User: How does this starting nanobody sit on its target, the small subunit of nitrite reductase (NAD(P)H)?

Target: MSQQWKAICKVTDIPVLGSRVVHRANQPNVAIFRNSEDKVFALLDRCPHKGGPLSQGIVFGERVACPLHNWNIQLDSGSAVAPDEGCTQKFSVKLEDGQVYLDAAELNVIMLSEAAAA

Nanobody: QVQLQESGGGLVQAGGSLRLSCVASGRTSGLTNMVWFRQAPGKERKFVAAIIRYRTDYAESVKGRFTISRDNAKNTVHLQMNSLKPEDTAVYYCHSFDTETLEHYWGKGTQVTVSS

Predicted starting complex, target first:
């Protein structure tokens, strides 16, 4: 079964050491982070602690600091750095020719626009 | 409002040491986070070391050589840099953010130059 990749943005559309937010209909936002080495990560825009907007934190290395209570979250897994516990959802990322793709199934992007075609 | 000022940079020979300071002023009561970044010419700012709450973290390239520490009484964070190498040459910036306003603050930077 092949993955279905959804084009989201160019890498250059993501602020260095920051993020770009992907809005989903009736679902929590997804934050796409870029570090200084142009590595790209995607997590649910929700800190496992109390739901803080990870997209508004600072990226350092492969971590982001949640802006509400300074929990450090590993970008490659969505896990809180010990001794903090918990995780947020990680989304698969594909980079091709400077284009960022996310897995459509993980986004839970049901073809709602195709429902109108019926 | 938070104002950040770095100091302690300079010219040093390879193998030498420097101690950087980042002094915070203004509304500093929530300063439980400080991150040092550095920027070489033509490059993006790269992570060096962080002290966030009680946790310290280091970039792999500086681990074992650099030590971050905090003096809460003086609202100051230090970066002790030992065994300096030419590749450590950069402008060093400190960063903090206010957990109530979600505002990010950067210092103006301090130049570190390591000669071979």
């Amino acid at each position: 079964m092949s993955q279905q990749w959804k084009a989201i943005c160019k890498v250059t559309d993501i602020p260095v050491l920051g993020s770009r937010v992907v809005h989903r209909a009736n679902q929590p936002n997804v934050a796409i982070f870029r570090n200084s080495e142009d590595k790209v990560f995607a997590l649910l825009d929700r800190c496992p602690h109390k739901g803080g907007p990870l997209s508004q934190g600072i990226v350092f290395g492969e971590r982001v600091a949640c802006p509400l209570h300074n929990w450090n979250i590993q970008l490659d897994s969505g896990s809180a750095v010990a001794p903090d516990e918990g995780c947020t959802q990680k989304f698969s990322v594909k980079l091709e020719d400077g284009q960022v793709y996310l897995d459509a199934a993980e986004l839970n992007v049901i073809m709602l626009s195709e429902a109108a075609a019926a | 409002q938070v104002q950040l000022q770095e100091s302690g940079g300079g010219l040093v020979q390879a193998g030498g040491s420097l101690r950087l300071s980042c002094v915070a002023s203004g509304r500093t009561s929530g300063l439980t986070n400080m991150v040092w970044f550095r920027q070489a010419p033509g490059k993006e700012r790269k992570f060096v070391a962080a002290i966030i709450r009680y946790r310290t973290d280091y970039a792999e390239s500086v681990k074992g050589r650099f030590t971050i520490s905090r003096d809460n009484a003086k609202n100051t964070v230090h970066l002790q840099m030992n065994s300096l190498k030419p590749e450590d040459t950069a402008v060093y910036y400190c960063h903090s953010f206010d957990t109530e306003t979600l505002e990010h603050y950067w210092g103006k930077g301090t130049q570190v130059t390591v000669s071979s």

Expert: All structures and binding effects here are computed, not measured. Numbering is sequential along each chain, not by an antibody scheme.

The nanobody's Phe37, Phe47, Ala50, Ile52 and His95 cover a hydrophobic patch formed by the target's Leu17, Ile58 and Phe60. In CDR2, Arg53 and Asp57 form salt bridges with target Asp84 and Arg63, respectively. CDR1 hydrogen-bonds to target Asn70, while CDR3 rests on target Pro67 and Leu68.

User: What happens with Arg53 to Phe and Thr99 to His in the nanobody?

Expert: The calculation strongly disfavors the pair. Phe cannot keep the salt bridge, and His is bulkier than the Thr beside target Pro67 and Leu68. No reliable pose emerges, so the cause is uncertain.

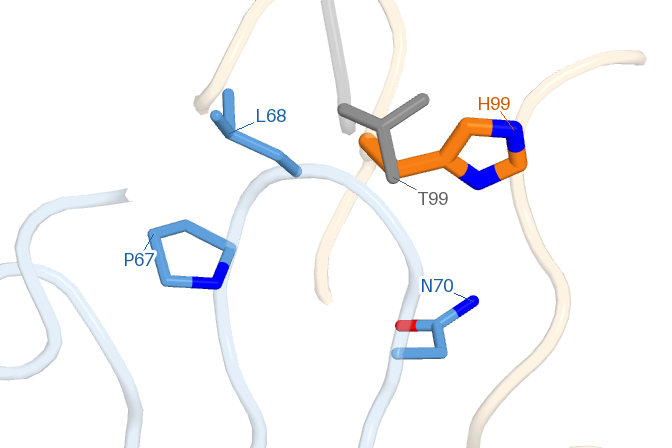
Thr99 to His near target Pro67, Leu68 and Asn70, with the old side chain gray, the new one orange and target residues blue. These views use one predicted model apiece and draw its polar contacts as dashes; a bond that most other predictions lack is treated as absent in the text.

User: And Thr99 to Ile with Leu102 to Ile?

Expert: This step is predicted to diminish binding greatly. Both CDR3 residues keep their contacts, and Ile102 also reaches target Gln56, though the nanobody's Ile52 leaves target Asn72. Such small changes do not explain the drop.

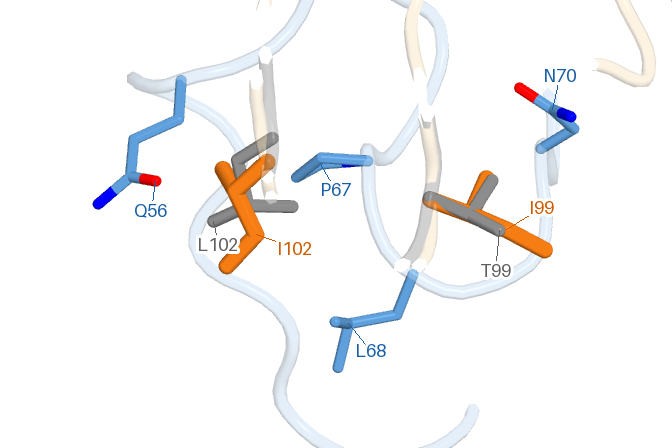
Thr99 to Ile and Leu102 to Ile beside target Gln56, Pro67 and Leu68.

User: How about Phe97 to Lys?

Expert: It is heavily disfavored by the calculation. Like Phe, Lys touches target Pro67, and it adds a hydrogen bond to the backbone of target Gln56. However, the nanobody's Phe37 loses target Ile58, so in this setting the charge may disturb hydrophobic packing.

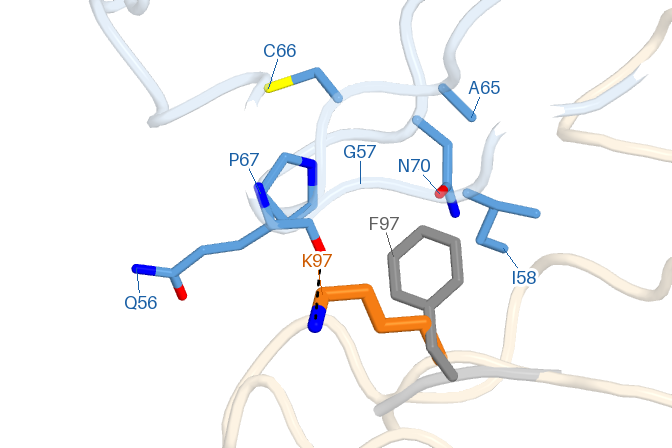
Phe97 to Lys among target Gln56, Ile58 and Pro67.

User: What does Arg53 to Gly do?

Expert: It is predicted to diminish binding sharply. Arg lay against target Asn70 and paired with target Asp84. Gly has no side chain to do either, and nothing replaces the salt bridge.

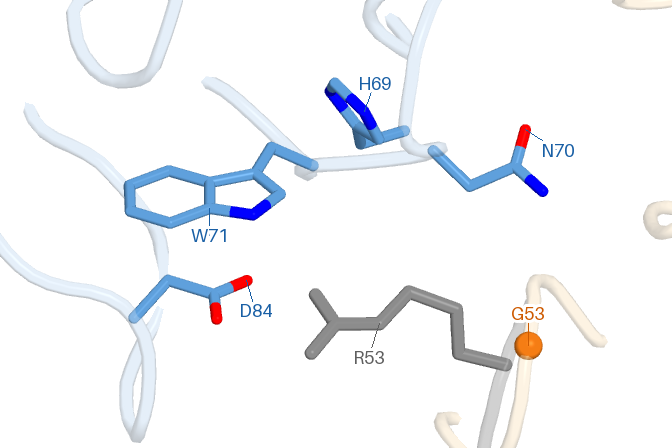
Arg53 to Gly near target Asn70 and Asp84.

User: Arg55 to Asn together with Thr99 to Pro?

Expert: Predicted binding is about unchanged, and the starting design stays. Asn55 keeps Arg's hydrogen bond to the backbone of target Ala82 and trades contact with target Val81 for a bond to target Asn72. Pro99 only grazes the target, and CDR1 loses its bonds to target Asn70. Gains and losses may cancel.

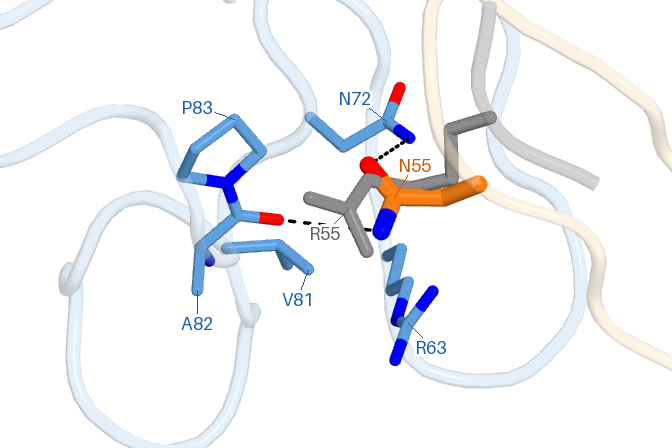
Arg55 to Asn beside target Asn72, Val81 and Ala82.

User: What about Val35 to Tyr in CDR1?

Expert: The calculation disfavors it. Val only brushed target Phe60, whereas Tyr presses on both that ring and target Ile58. The nanobody's Ala50 loses Phe60, suggesting that the larger side chain crowds its neighbors.

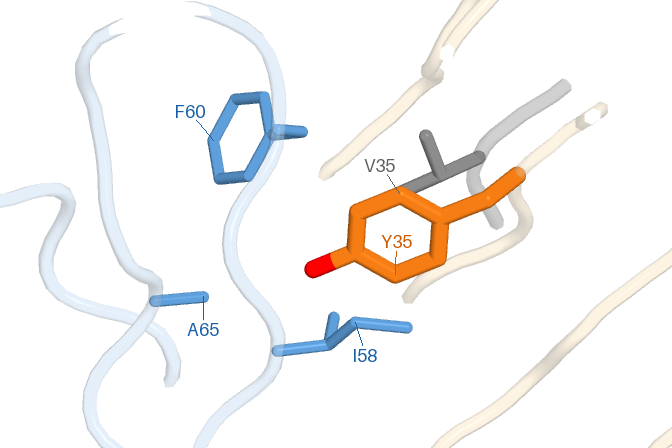
Val35 to Tyr next to target Ile58 and Phe60.

User: And Arg53 to His with Thr99 to Asp?

Expert: Together they are predicted to diminish binding substantially. His53 hydrogen-bonds to the backbone of target His69, and the nanobody's Arg55 takes over target Asp84 but gives up its earlier contacts. Asp99 hardly meets target Pro67 and Leu68, nonpolar partners for a charge. Either substitution could be responsible.

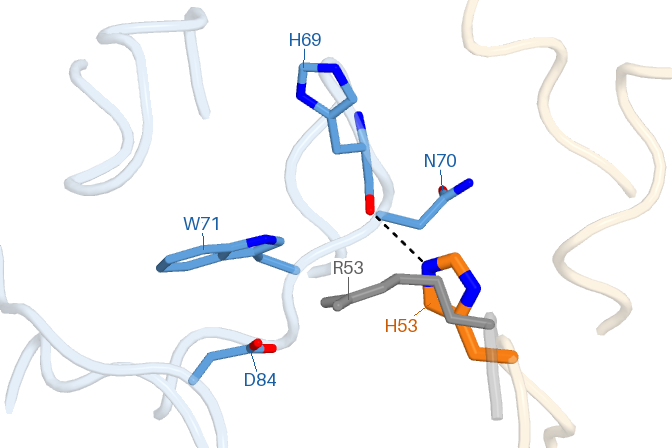
Arg53 to His near target His69, Asn70 and Asp84.

User: How does Asp57 to Ser fare?

Expert: It is disfavored by the calculation. The salt bridge to target Arg63 becomes a neutral hydrogen bond, so the negative charge probably matters here.

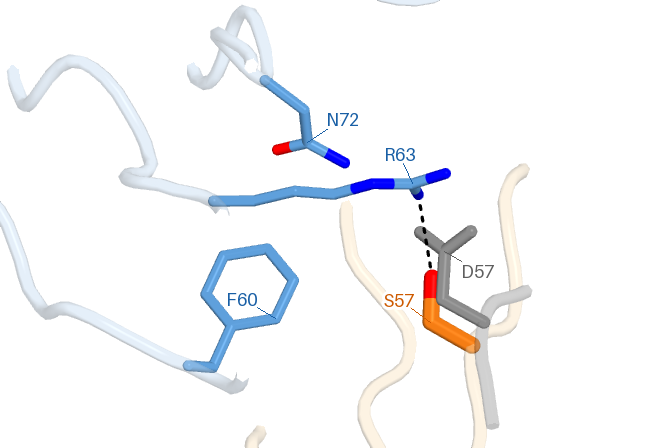
Asp57 to Ser beside target Phe60, Arg63 and Asn72.

User: Arg53 to Leu plus His95 to Arg?

Expert: This pair is predicted to diminish binding by a wide margin. Leu53 still touches target Asn70, and the nanobody's Arg55 again picks up target Asp84. Arg95 loosens the contact His had with target Ile58, which the nanobody's Phe37 also loses. A long charged chain may fit that patch poorly, but the effects cannot be separated.

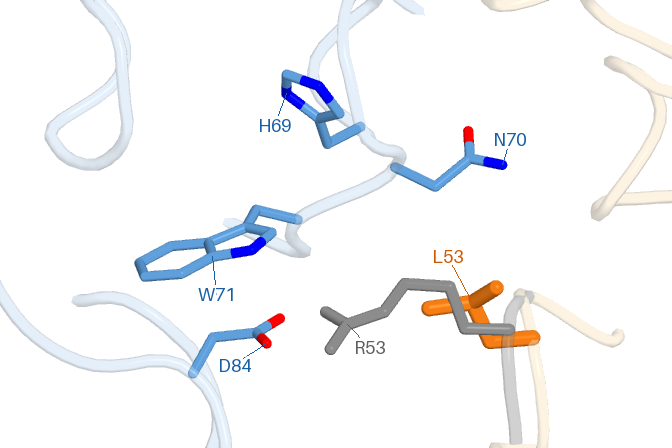
Arg53 to Leu near target Asn70 and Asp84.

User: What about Leu102 to Arg?

Expert: The calculation favors it, making this the best design so far, on which the next step builds. Leu rested on target Pro67, whereas Arg lies against target Pro53 and hydrogen-bonds to target Gln56. Its length and polar tip seem to suit this edge of the site.

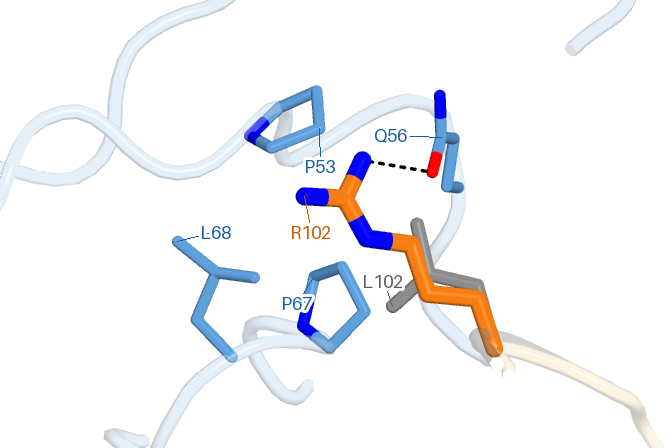
Leu102 to Arg among target Pro53, Gln56 and Pro67.

User: With Arg102 in place, what does Arg53 to Gly do?

Expert: It is strongly disfavored by the calculation. The contacts with target Asn70 and Asp84 vanish as before, and Arg102 evidently does not compensate.

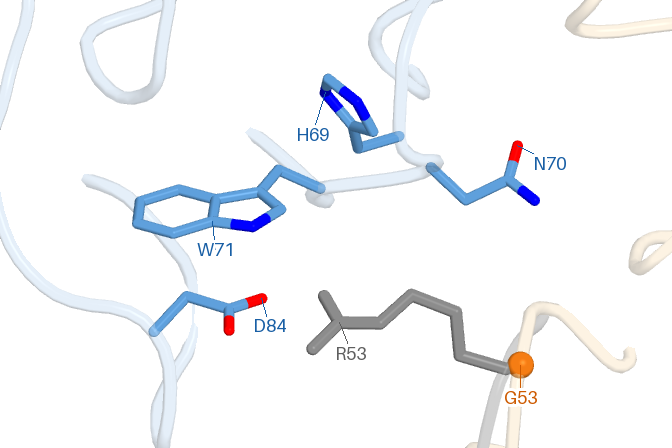
Arg53 to Gly near target His69, Asn70 and Asp84.

User: And Ser29 to Asp along with Arg53 to Gly?

Expert: That is predicted to diminish binding greatly too. Position 29 in CDR1 has no lasting target contact as Ser or Asp. Gly53 again forfeits the salt bridge, and its effect alone could account for the result.

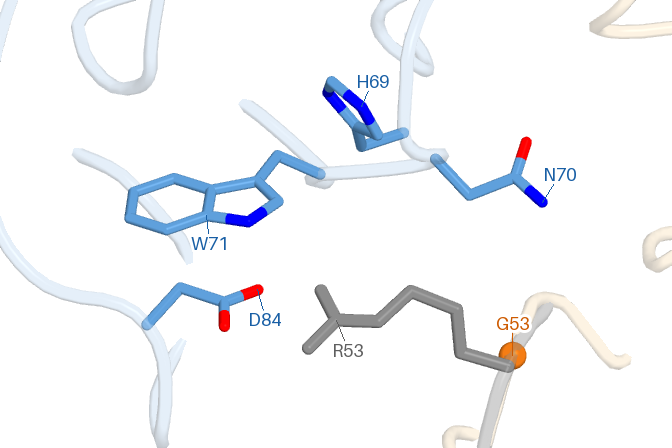
Arg53 to Gly beside target Asn70, Trp71 and Asp84.

User: How about Phe97 to Lys on the best design so far?

Expert: The calculation disfavors it heavily. The pose shifts, and Lys leaves target Pro67 to hydrogen-bond with the backbone of target Gln56 and Gly57. CDR1 loosens on target Asn70 and the nanobody's Phe37 loses target Ile58, losses that apparently outweigh the new bonds.

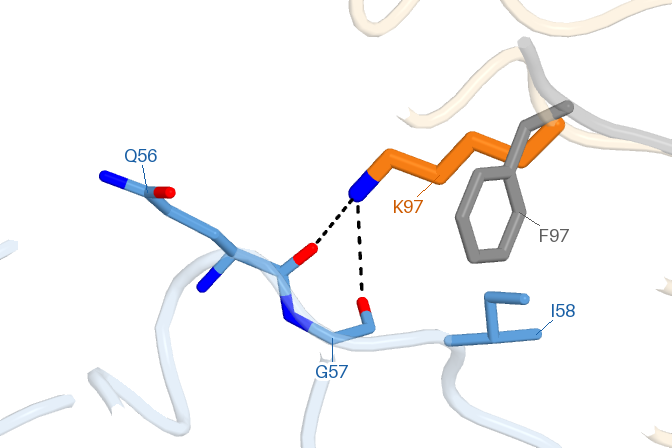
Phe97 to Lys near target Gln56, Gly57 and Ile58, with the old binder laid onto the new pose.

User: Ile52 to Leu with Arg102 to Asn?

Expert: These are predicted to diminish binding severely. Leu changes the shape of a residue fitted against target Phe60 and Asn70, and Asn may be too short to reach target Gln56. Without a dependable pose, both explanations remain guesses.

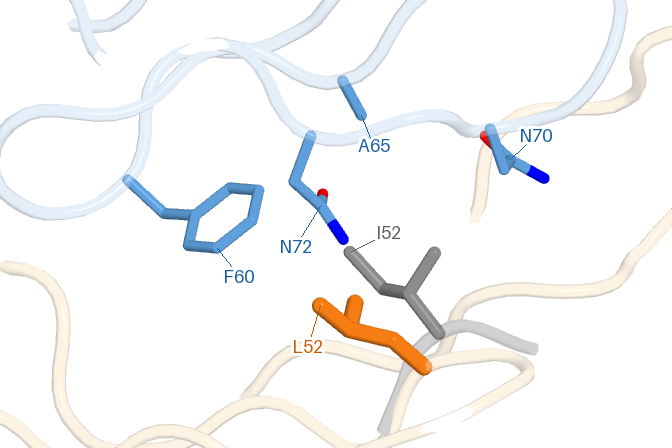
Ile52 to Leu beside target Phe60, Ala65 and Asn70.

User: What does Gly30 to Ser do?

Expert: It leaves predicted binding essentially level and is not kept. Neither residue makes steady contact with the target from this part of CDR1.

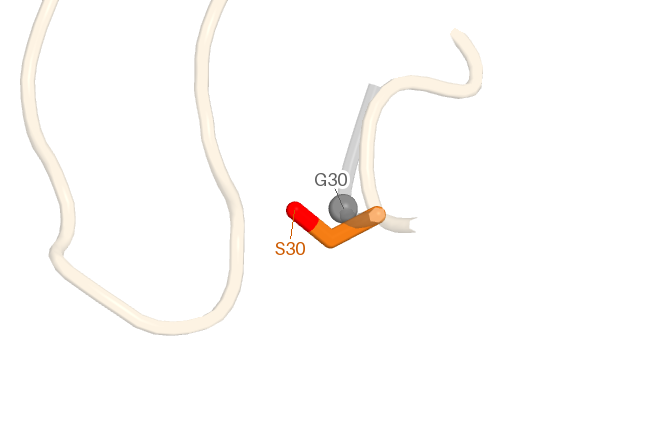
Gly30 to Ser, with no target residue close enough to be drawn.

User: And Arg53 to Asn?

Expert: It is disfavored by the calculation, though less than Gly was. Asn loses the salt bridge to target Asp84 but hydrogen-bonds to the backbone of target His69 and Asn70, which may partly compensate.

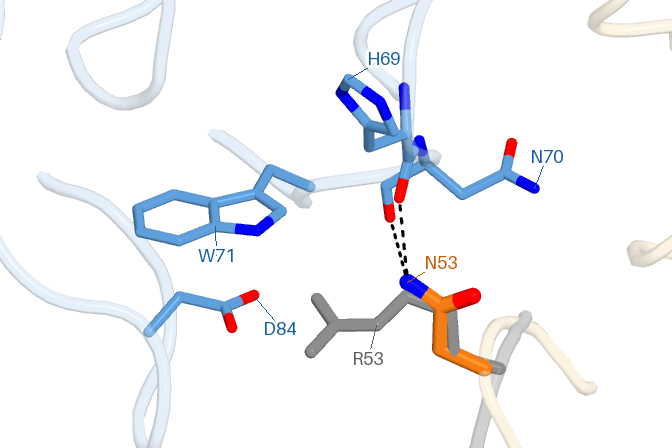
Arg53 to Asn near target His69, Asn70 and Asp84.

User: What about Arg53 to Gly and Phe97 to Lys together?

Expert: The combination is predicted to boost binding and becomes the best design so far, although each substitution alone was strongly disfavored. The pose shifts. Gly53 only skims target Asn70, and Lys97 leaves target Pro67 to hydrogen-bond with the backbone of target Gly57. CDR1 releases Asn70, while the nanobody's Asn33 and Val35 settle on target Ile58 and Phe60. Removing Arg53 may free the nanobody to adopt a position that suits Lys97.

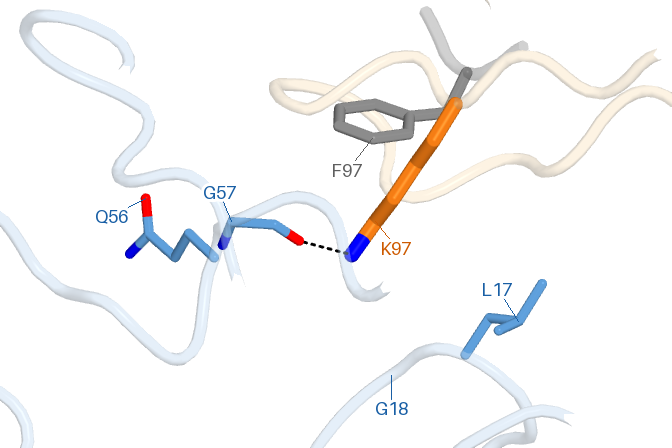
Phe97 to Lys near target Leu17, Gln56 and Gly57, with the old binder laid onto the new pose.

User: Which design is best overall?

Expert: The one carrying Arg53 to Gly, Phe97 to Lys and Leu102 to Arg. The calculation favors it far above the start, and its interface is predicted with confidence.

Final nanobody: QVQLQESGGGLVQAGGSLRLSCVASGRTSGLTNMVWFRQAPGKERKFVAAIIGYRTDYAESVKGRFTISRDNAKNTVHLQMNSLKPEDTAVYYCHSKDTETREHYWGKGTQVTVSS

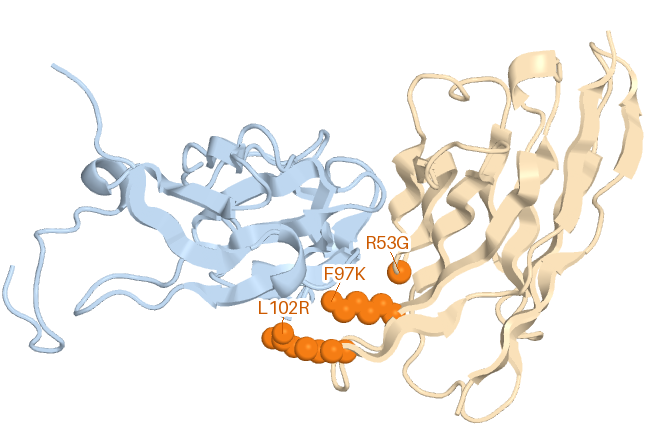
The final complex, with the target pale blue, the nanobody pale orange and the side chains that differ from the start as orange spheres.

User: So what does this target want from a binder?

Expert: The predictions favor close, largely hydrophobic cover of its patch. In the final pose, the nanobody's Val35, Phe47, Ala50 and Ile52 meet target Phe60, its Asn33, Ile52 and Thr99 meet target Ile58, and its Phe37, His95, His104 and Trp106 meet target Leu17.

Around the patch, they favor complementary charges: Asp57 against target Arg63, and an Arg against target Asp84, supplied by position 53 originally and by position 55 in the final design. Arg102 helped in the earlier pose, though it has no clear contact in the final one.

They disfavor a bulky ring at nanobody position 35, removing the charge at 57, and introducing Gly53 or Lys97 alone. Those positions are best chosen together: Arg53 with Phe97 in the original pose, or, better in the predictions, Gly53 with Lys97 in the shifted one.